A protein surface that mixes greasy and charged side chains asks two things of a binder: it must cover the nonpolar patches, and it must offer the neighbouring charges something in exchange for the water they lose. The site considered here, on the NTF2-related export protein of Plectus sambesii, is such a surface, formed mostly by helices with a few strand and loop residues alongside. Every structure and every effect on binding described below is predicted by computation, and none is measured.

The target sequence is: MAASQAMIEADAAVCQAALKFSKLYYDAFDRRRNVVNKMYTDSASLVWNGEAVVGRDNIATFLDNLPDSEHSLKSLDSQTVNDQVMNGQKTMLLLSAGTVMYSGRQRSFSQTIILVNEGEVWKIASDRFRFID

The starting design, an 82-residue minibinder, is: MVVKEVTVNGITATIREEEVGVSAELRDEDGEEDMYFILTEDGILFLFYFHDALDDEDFMEKLEAAYEEAKAEAEEILRRRR

The predicted pose of the binder on its target:
Amino acid sequence: MAASQAMIEADAAVCQAALKFSKLYYDAFDRRRNVVNKMYTDSASLVWNGEAVVGRDNIATFLDNLPDSEHSLKSLDSQTVNDQVMNGQKTMLLLSAGTVMYSGRQRSFSQTIILVNEGEVWKIASDRFRFID
Amino acid sequence: MVVKEVTVNGITATIREEEVGVSAELRDEDGEEDMYFILTEDGILFLFYFHDALDDEDFMEKLEAAYEEAKAEAEEILRRRR
Repeated sequence: MAASQAMIEADAAVCQAALKFSKLYYDAFDRRRNVVNKMYTDSASLVWNGEAVVGRDNIATFLDNLPDSEHSLKSLDSQTVNDQVMNGQKTMLLLSAGTVMYSGRQRSFSQTIILVNEGEVWKIASDRFRFID
Repeated sequence: MVVKEVTVNGITATIREEEVGVSAELRDEDGEEDMYFILTEDGILFLFYFHDALDDEDFMEKLEAAYEEAKAEAEEILRRRR
């Protein structure tokens, strides 16, 4: 069926976009930390190991104060969310896990990111990060 | 994958034919990826961009020009595959 094939192709595109976004995000986080805030919406929220931070400027300050990092992504799951549930706003859920090196110490982590479409550009509206080791 | 590159205002777009459509990676003169999109028959499906000059109108003009050229090339590639 044509609709079935279009749905399969859209799922593949979501997966490809999620992988690319994650690569850009962690690369920027590790190499250009000071610009990562541009990837968040104005009113985005972050919960980092239980510490809540609200707003792009506050997130920028919080992330800048974290030690230098090197992320190694081990898994990534992604899916879009039904527009009807999100009041017509297109959203994508990312579930990532892997390891991160902070100050020479390797930690395992999991992270949940909700991306929203703002105009034509996808940005982070919600971010939850935690160590899991 | 077929790869075509175009450079506009020092920004290089690498355009790839994908199974799902056509993708483009736009890199500045420092080699940093500033924009990425996936184009399908239904239009731009995803657009991510990331640059430290969102408030820099000169850079934004350069990036927009490169984006429009990359998009035009991607649209032609997509049209030809069908």

Each round makes one replacement in the binder and compares the variant with the reference, meaning the best design so far.

The first round makes F48M in the binder's fifth strand, where phenylalanine rests against the target's A17, F21 and W122. The variant's predicted grip on the target is looser than before, and the starting design remains the reference. No reliable bound arrangement emerges, so it is only an inference that flexible methionine sits less steadily on this patch.

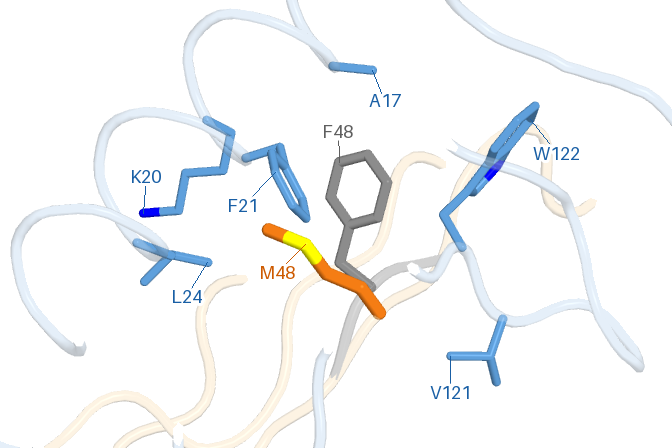
Close-up of F48M near target A17, F21 and W122, with the old side chain in gray, the new one in orange and target residues in blue. These views use one predicted model apiece and draw its polar contacts as dashes; the text counts only contacts that most of the models share.

Y36L alters a fourth-strand tyrosine that hydrogen-bonds to target Q16 and lies against target K20. Under Y36L, computed affinity moves sharply downward, and the replacement is dropped. The variant cannot be placed with confidence. Leucine has neither a hydroxyl nor a flat ring to lay along the lysine, and either loss could matter.

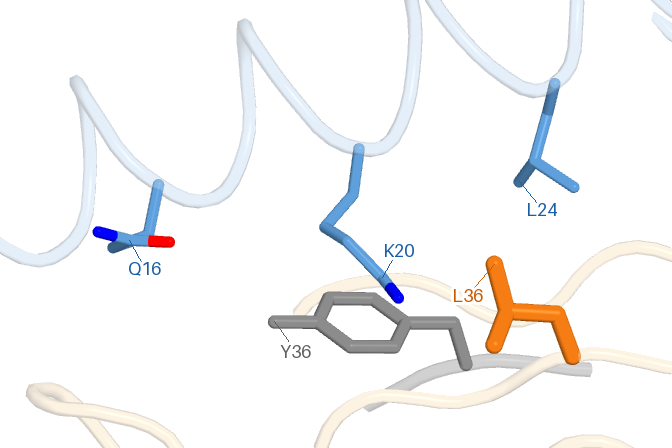
Y36L is shown with target Q16, K20 and L24.

E33R reverses the charge of a fourth-strand glutamate that forms a salt bridge with target K20 and touches target L24. Compared with the reference, it is predicted to reduce affinity greatly, so glutamate stays. The binding geometry becomes uncertain, plausibly because an attraction to the lysine has turned into a repulsion.

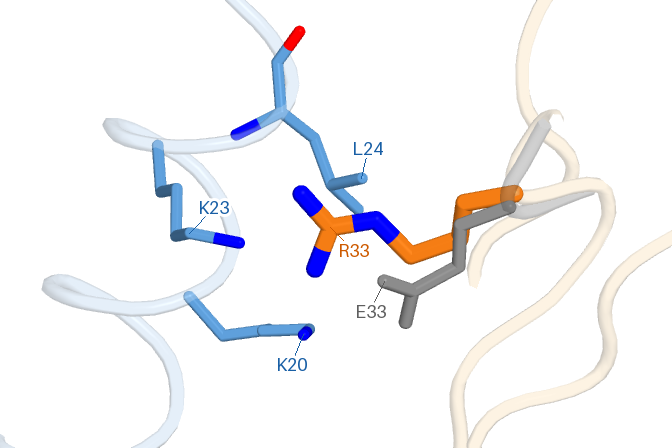
E33R, laid onto the earlier design's pose, appears beside target K20, K23 and L24.

F50H replaces a fifth-strand ring that contacts the target's R32, V35 and M39. What it produces in the model is much weaker binding, and it is set aside. Although no dependable complex is available to inspect, the more polar histidine is probably a poor partner for valine and methionine.

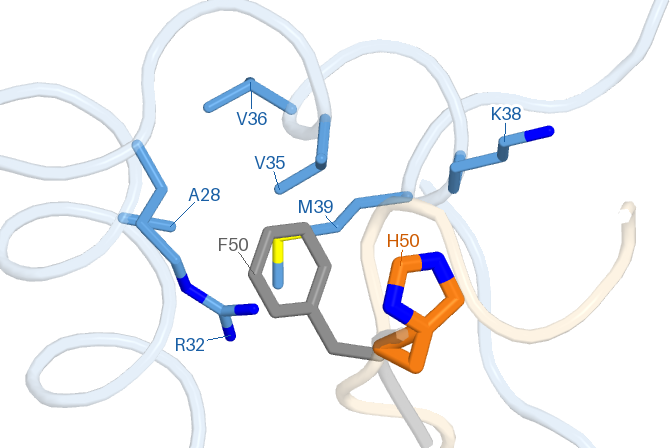
F50H is laid onto the earlier design's pose among target residues including R32, V35 and M39.

D55N changes a loop aspartate that only grazes target K38. The variant's expected grip is far looser than before, and aspartate is retained. The binder finds no well-defined placement. Losing a negative charge near the lysine may contribute, but so marginal a contact does not explain the size of the effect.

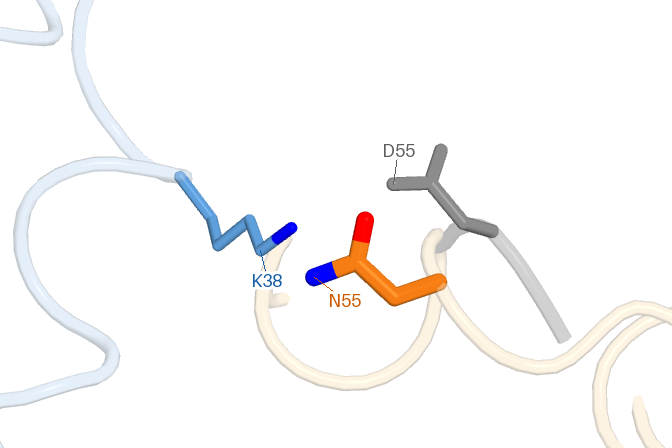
D55N, laid onto the earlier design's pose, is drawn with target K38.

Y49F removes the hydroxyl from a fifth-strand tyrosine that leans on target V121. Under this replacement, predicted affinity falls steeply, and the reference stands. The variant has no trustworthy bound structure. The contacts do not account for this, since phenylalanine should be able to meet the valine equally well.

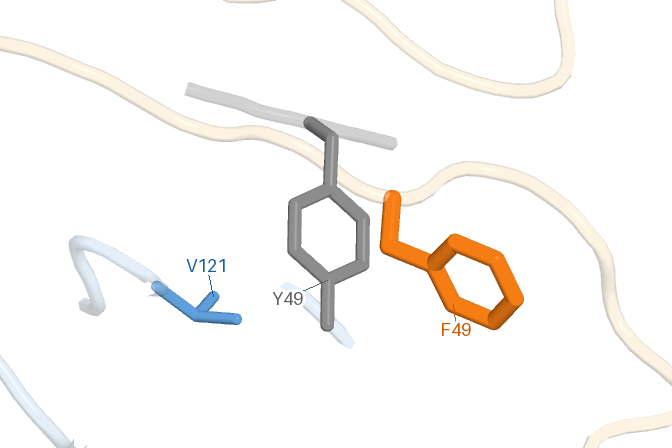
Y49F is shown next to target V121.

F48V returns to the phenylalanine that covers target A17, F21 and W122. Relative to the reference, it is predicted to leave affinity about the same, and it is not adopted. Valine reaches only F21. Elsewhere, binder E25 stops resting on target K20, and binder R27 no longer holds its like charge near that lysine. Relief of this repulsion may offset the lost packing, and the branched, strand-favoring valine may suit the position better than methionine does.

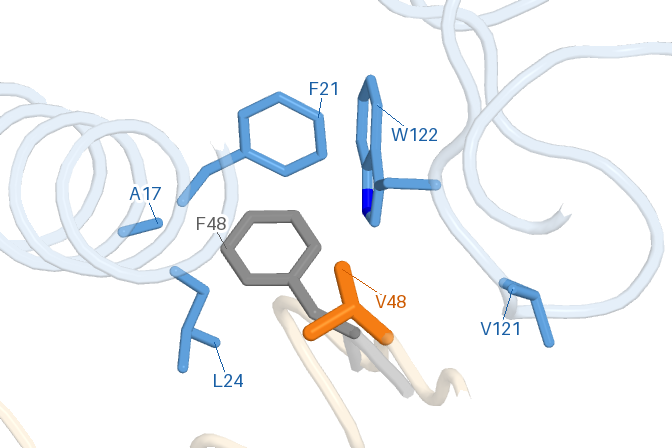
F48V appears with target A17, F21, L24 and W122.

I38L exchanges a fourth-strand isoleucine, in contact with target Q16 and A17, for its isomer. What it produces is tighter predicted binding, and the variant becomes the reference. Leucine settles against target A13, while target R32 gains a backbone hydrogen bond with binder E33 and a salt bridge with binder D34. Moving the branch point one carbon outward may let the strand seat differently, so the benefit need not arise at position 38 itself.

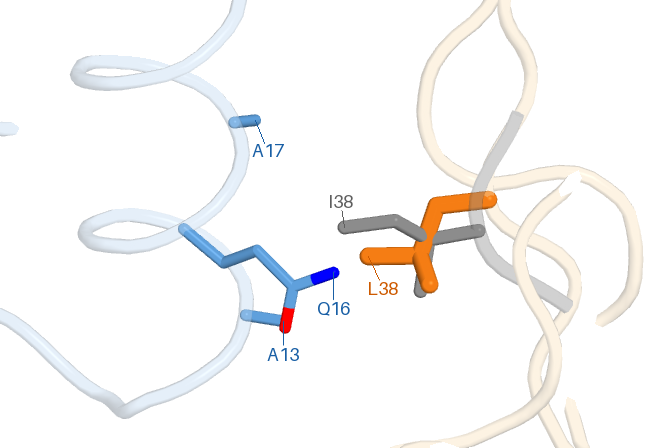
I38L is shown against target A13, Q16 and A17.

E18I acts on a loop glutamate that, in the new reference, both touches and hydrogen-bonds to target Q16. The variant's modelled grip is much looser than before, and it is discarded. Isoleucine makes no lasting contact with the target, and the hydrogen bonds from binder E33 to target R32 and from binder Y36 to target Q16 disappear. A polar partner for the glutamine seems to help hold the surrounding interface in place.

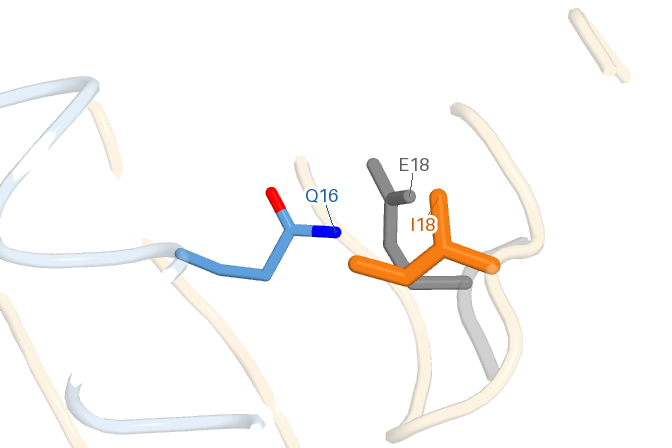
E18I is drawn beside target Q16.

L38F puts a ring where the newly adopted leucine meets target A13. Under L38F, computed affinity moves far downward, so leucine is kept. Phenylalanine touches both A13 and Q16, but binder E33 and D34 lose their links to target R32, and binder Y36 loses its hydrogen bond to target Q16. The larger side chain probably wedges the strand out of position, which illustrates how a local gain in contact can accompany a poorer overall fit.

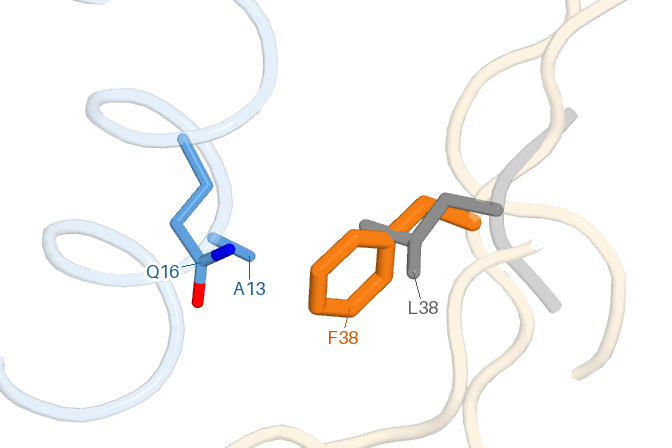
L38F appears with target A13 and Q16.

L47R changes a fifth-strand leucine that lies on target E120 and V121 and shares a backbone hydrogen bond with target W122. Compared with the reference, it is predicted to enhance affinity greatly, and it is carried forward alongside I38L. Arginine keeps those contacts and adds a salt bridge to E120. Binder K71 also pairs with that glutamate, binder L45 comes to rest on it, and binder L38 reaches target Q16, although the links from binder E33 and D34 to target R32 are lost. Arginine likely suits the spot because its carbon stem packs as leucine does while its charged tip satisfies the acid.

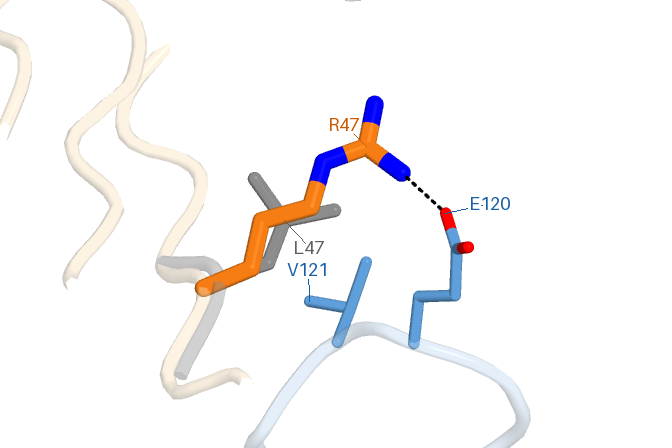
L47R is shown with target E120 and V121.

F50L replaces a phenylalanine that now sits against target L24 and M39. The predicted result is tighter binding, and F50L joins I38L and L47R in the reference. Leucine touches only M39, while binder F48 takes up contact with target L24 and binder E33 regains its backbone hydrogen bond to target R32. A smaller side chain that, unlike histidine, remains fully nonpolar may give its neighbours room to settle.

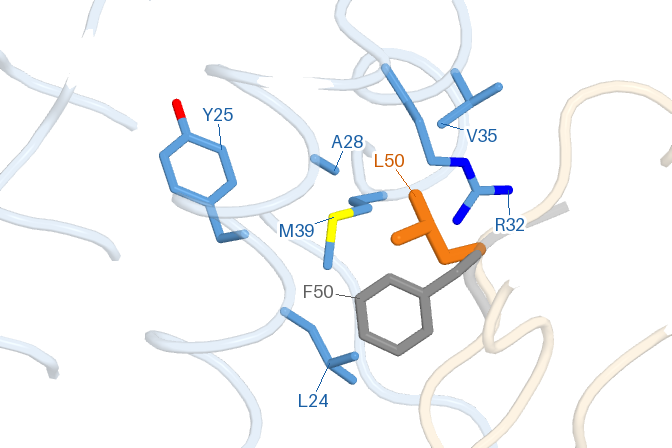
F50L is drawn among target L24, R32, V35 and M39.

D55E lengthens the loop aspartate, which has no persistent target contact in this reference. The variant's predicted grip is neither appreciably tighter nor looser, and the reference is unchanged. Glutamate just brushes target K38. Taken with D55N, this suggests that negative charge matters more here than exact reach.

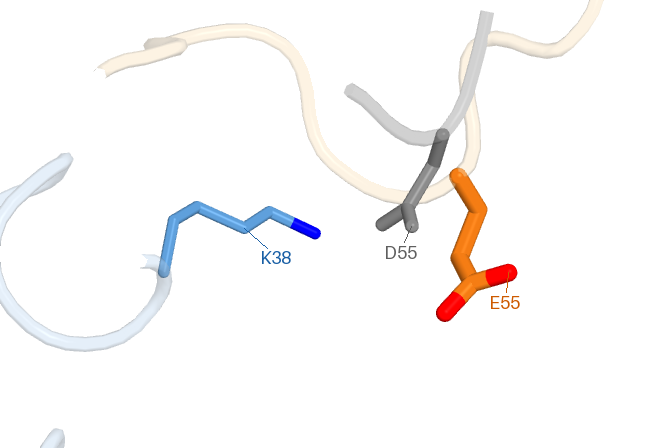
D55E appears near target K38.

F46V shrinks a fifth-strand phenylalanine nestled among the target's A13, V14, A17, M92 and W122. Under F46V, expected affinity drops a long way, and the ring is retained. The binder adopts a different pose, in which valine touches target C15 and forms a backbone hydrogen bond with target S78. The ring probably anchors the usual arrangement by filling a nonpolar hollow too large for valine.

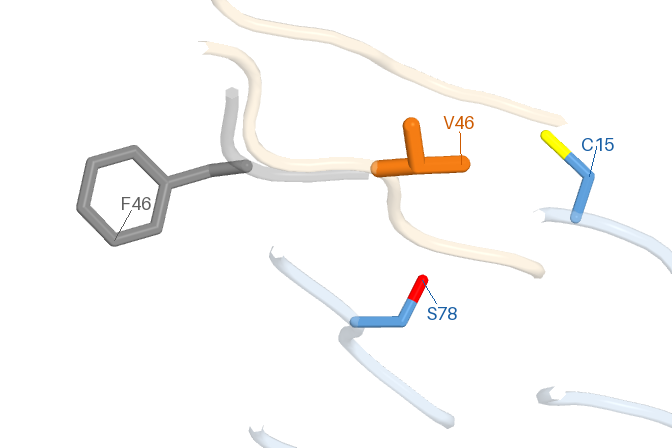
F46V is shown by target C15 and S78, with the old binder laid onto the new pose.

L45Y alters the preceding residue, a leucine resting on target E120. Against the reference, it is predicted to reduce affinity severely, and it is not kept. The binder again docks differently, with tyrosine hydrogen-bonding to target D77 and lying against both that residue and target Q79. The bulky ring may fit poorly beside E120, though the change of pose makes any local explanation tentative.

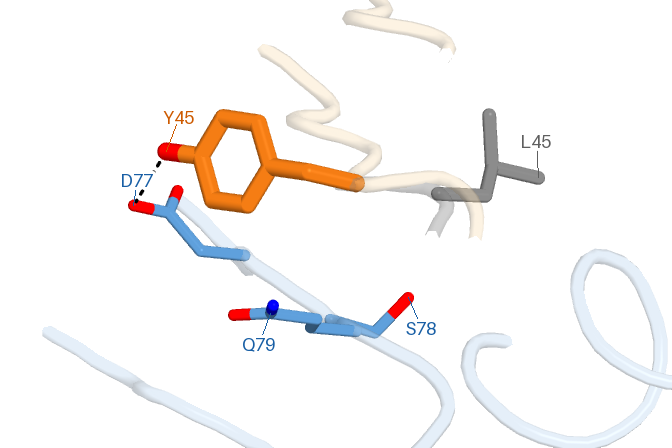
L45Y is shown by target D77, S78 and Q79, with the old binder laid onto the new pose.

L50R introduces a charge where leucine contacts target M39. What it produces is far weaker computed binding, so leucine stays. No convincing complex forms in the model. As with histidine, a polar group appears unwelcome on this nonpolar patch, and nearby target R32 may also repel the arginine.

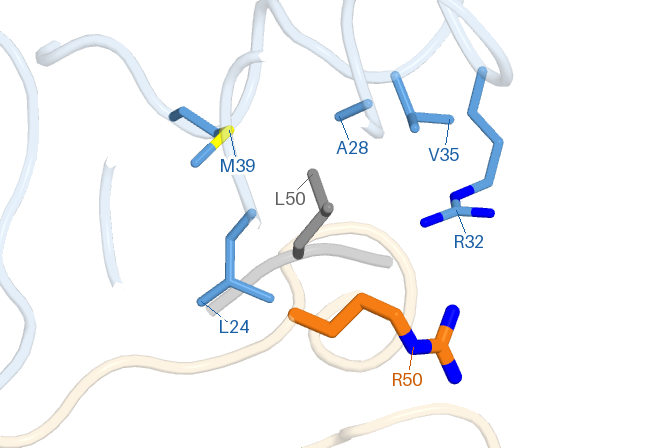
L50R is drawn with target L24, R32, V35 and M39.

E25V replaces a third-strand glutamate that lies along target K20 and forms a salt bridge with it. The variant's predicted grip is looser than before, and glutamate is retained. Valine scarcely reaches the lysine and cannot pair with its charge, which is the likely cost.

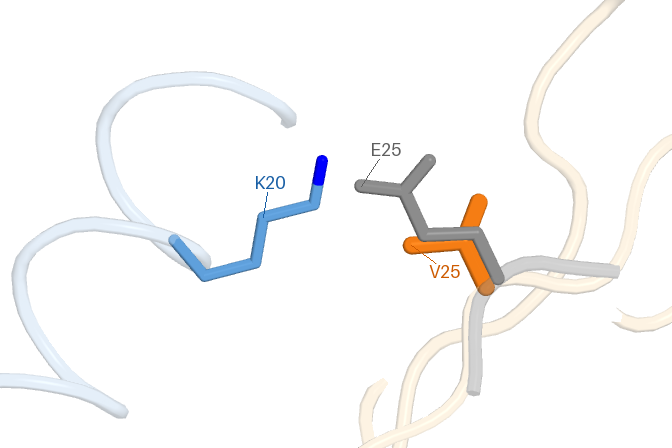
E25V appears beside target K20.

R47N shortens and neutralizes the arginine that pairs with target E120, covers target V121 and bonds through its backbone to target W122. Under R47N, modelled affinity moves steeply downward, and the reference holds. Asparagine keeps only the backbone bond. Binder L45 also leaves target E120, binder F46 leaves target A13, and binder E33 loses its hydrogen bond to target R32. Backbone pairing alone thus seems insufficient without the packing that leucine or arginine supplies.

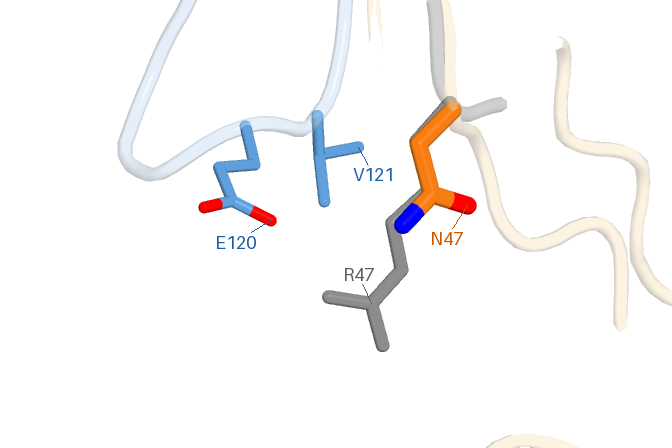
R47N is shown with target E120 and V121.

The best design overall carries I38L, L47R and F50L. It is predicted to bind far better than the starting design, and its interface is modelled with confidence.

Its sequence is: MVVKEVTVNGITATIREEEVGVSAELRDEDGEEDMYFLLTEDGILFRFYLHDALDDEDFMEKLEAAYEEAKAEAEEILRRRR

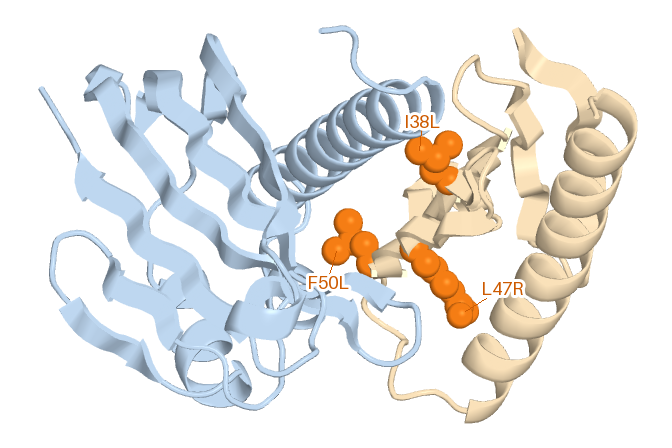
The whole final complex is shown with the target in pale blue, the binder in pale orange and the side chains that differ from the start as orange spheres.

For this target, the predictions favor a binder whose fifth strand carries the centre of the interface. Position 46 calls for a large nonpolar ring between the target's helix and its M92 and W122. Position 47 does best with a long, positive side chain that covers target V121 and pairs with target E120 while the backbone bonds to target W122. Leucine is preferred at 38 and 50, and over tyrosine at 45. Position 48 accepts phenylalanine or valine more readily than methionine, and tyrosine is favored at 36 and, for unclear reasons, at 49.

Around that centre, the predictions favor acidic binder residues: E25 and E33 facing target K20, E18 beside target Q16, and either acid at 55. Binder E32 also pairs with target R31 and R32, though its contribution is untested. The changes to avoid are neutralizing or reversing the tested acids, placing polar or charged groups at 50, crowding 38 or 45 with a ring, and cutting 46 or 47 down to a short side chain.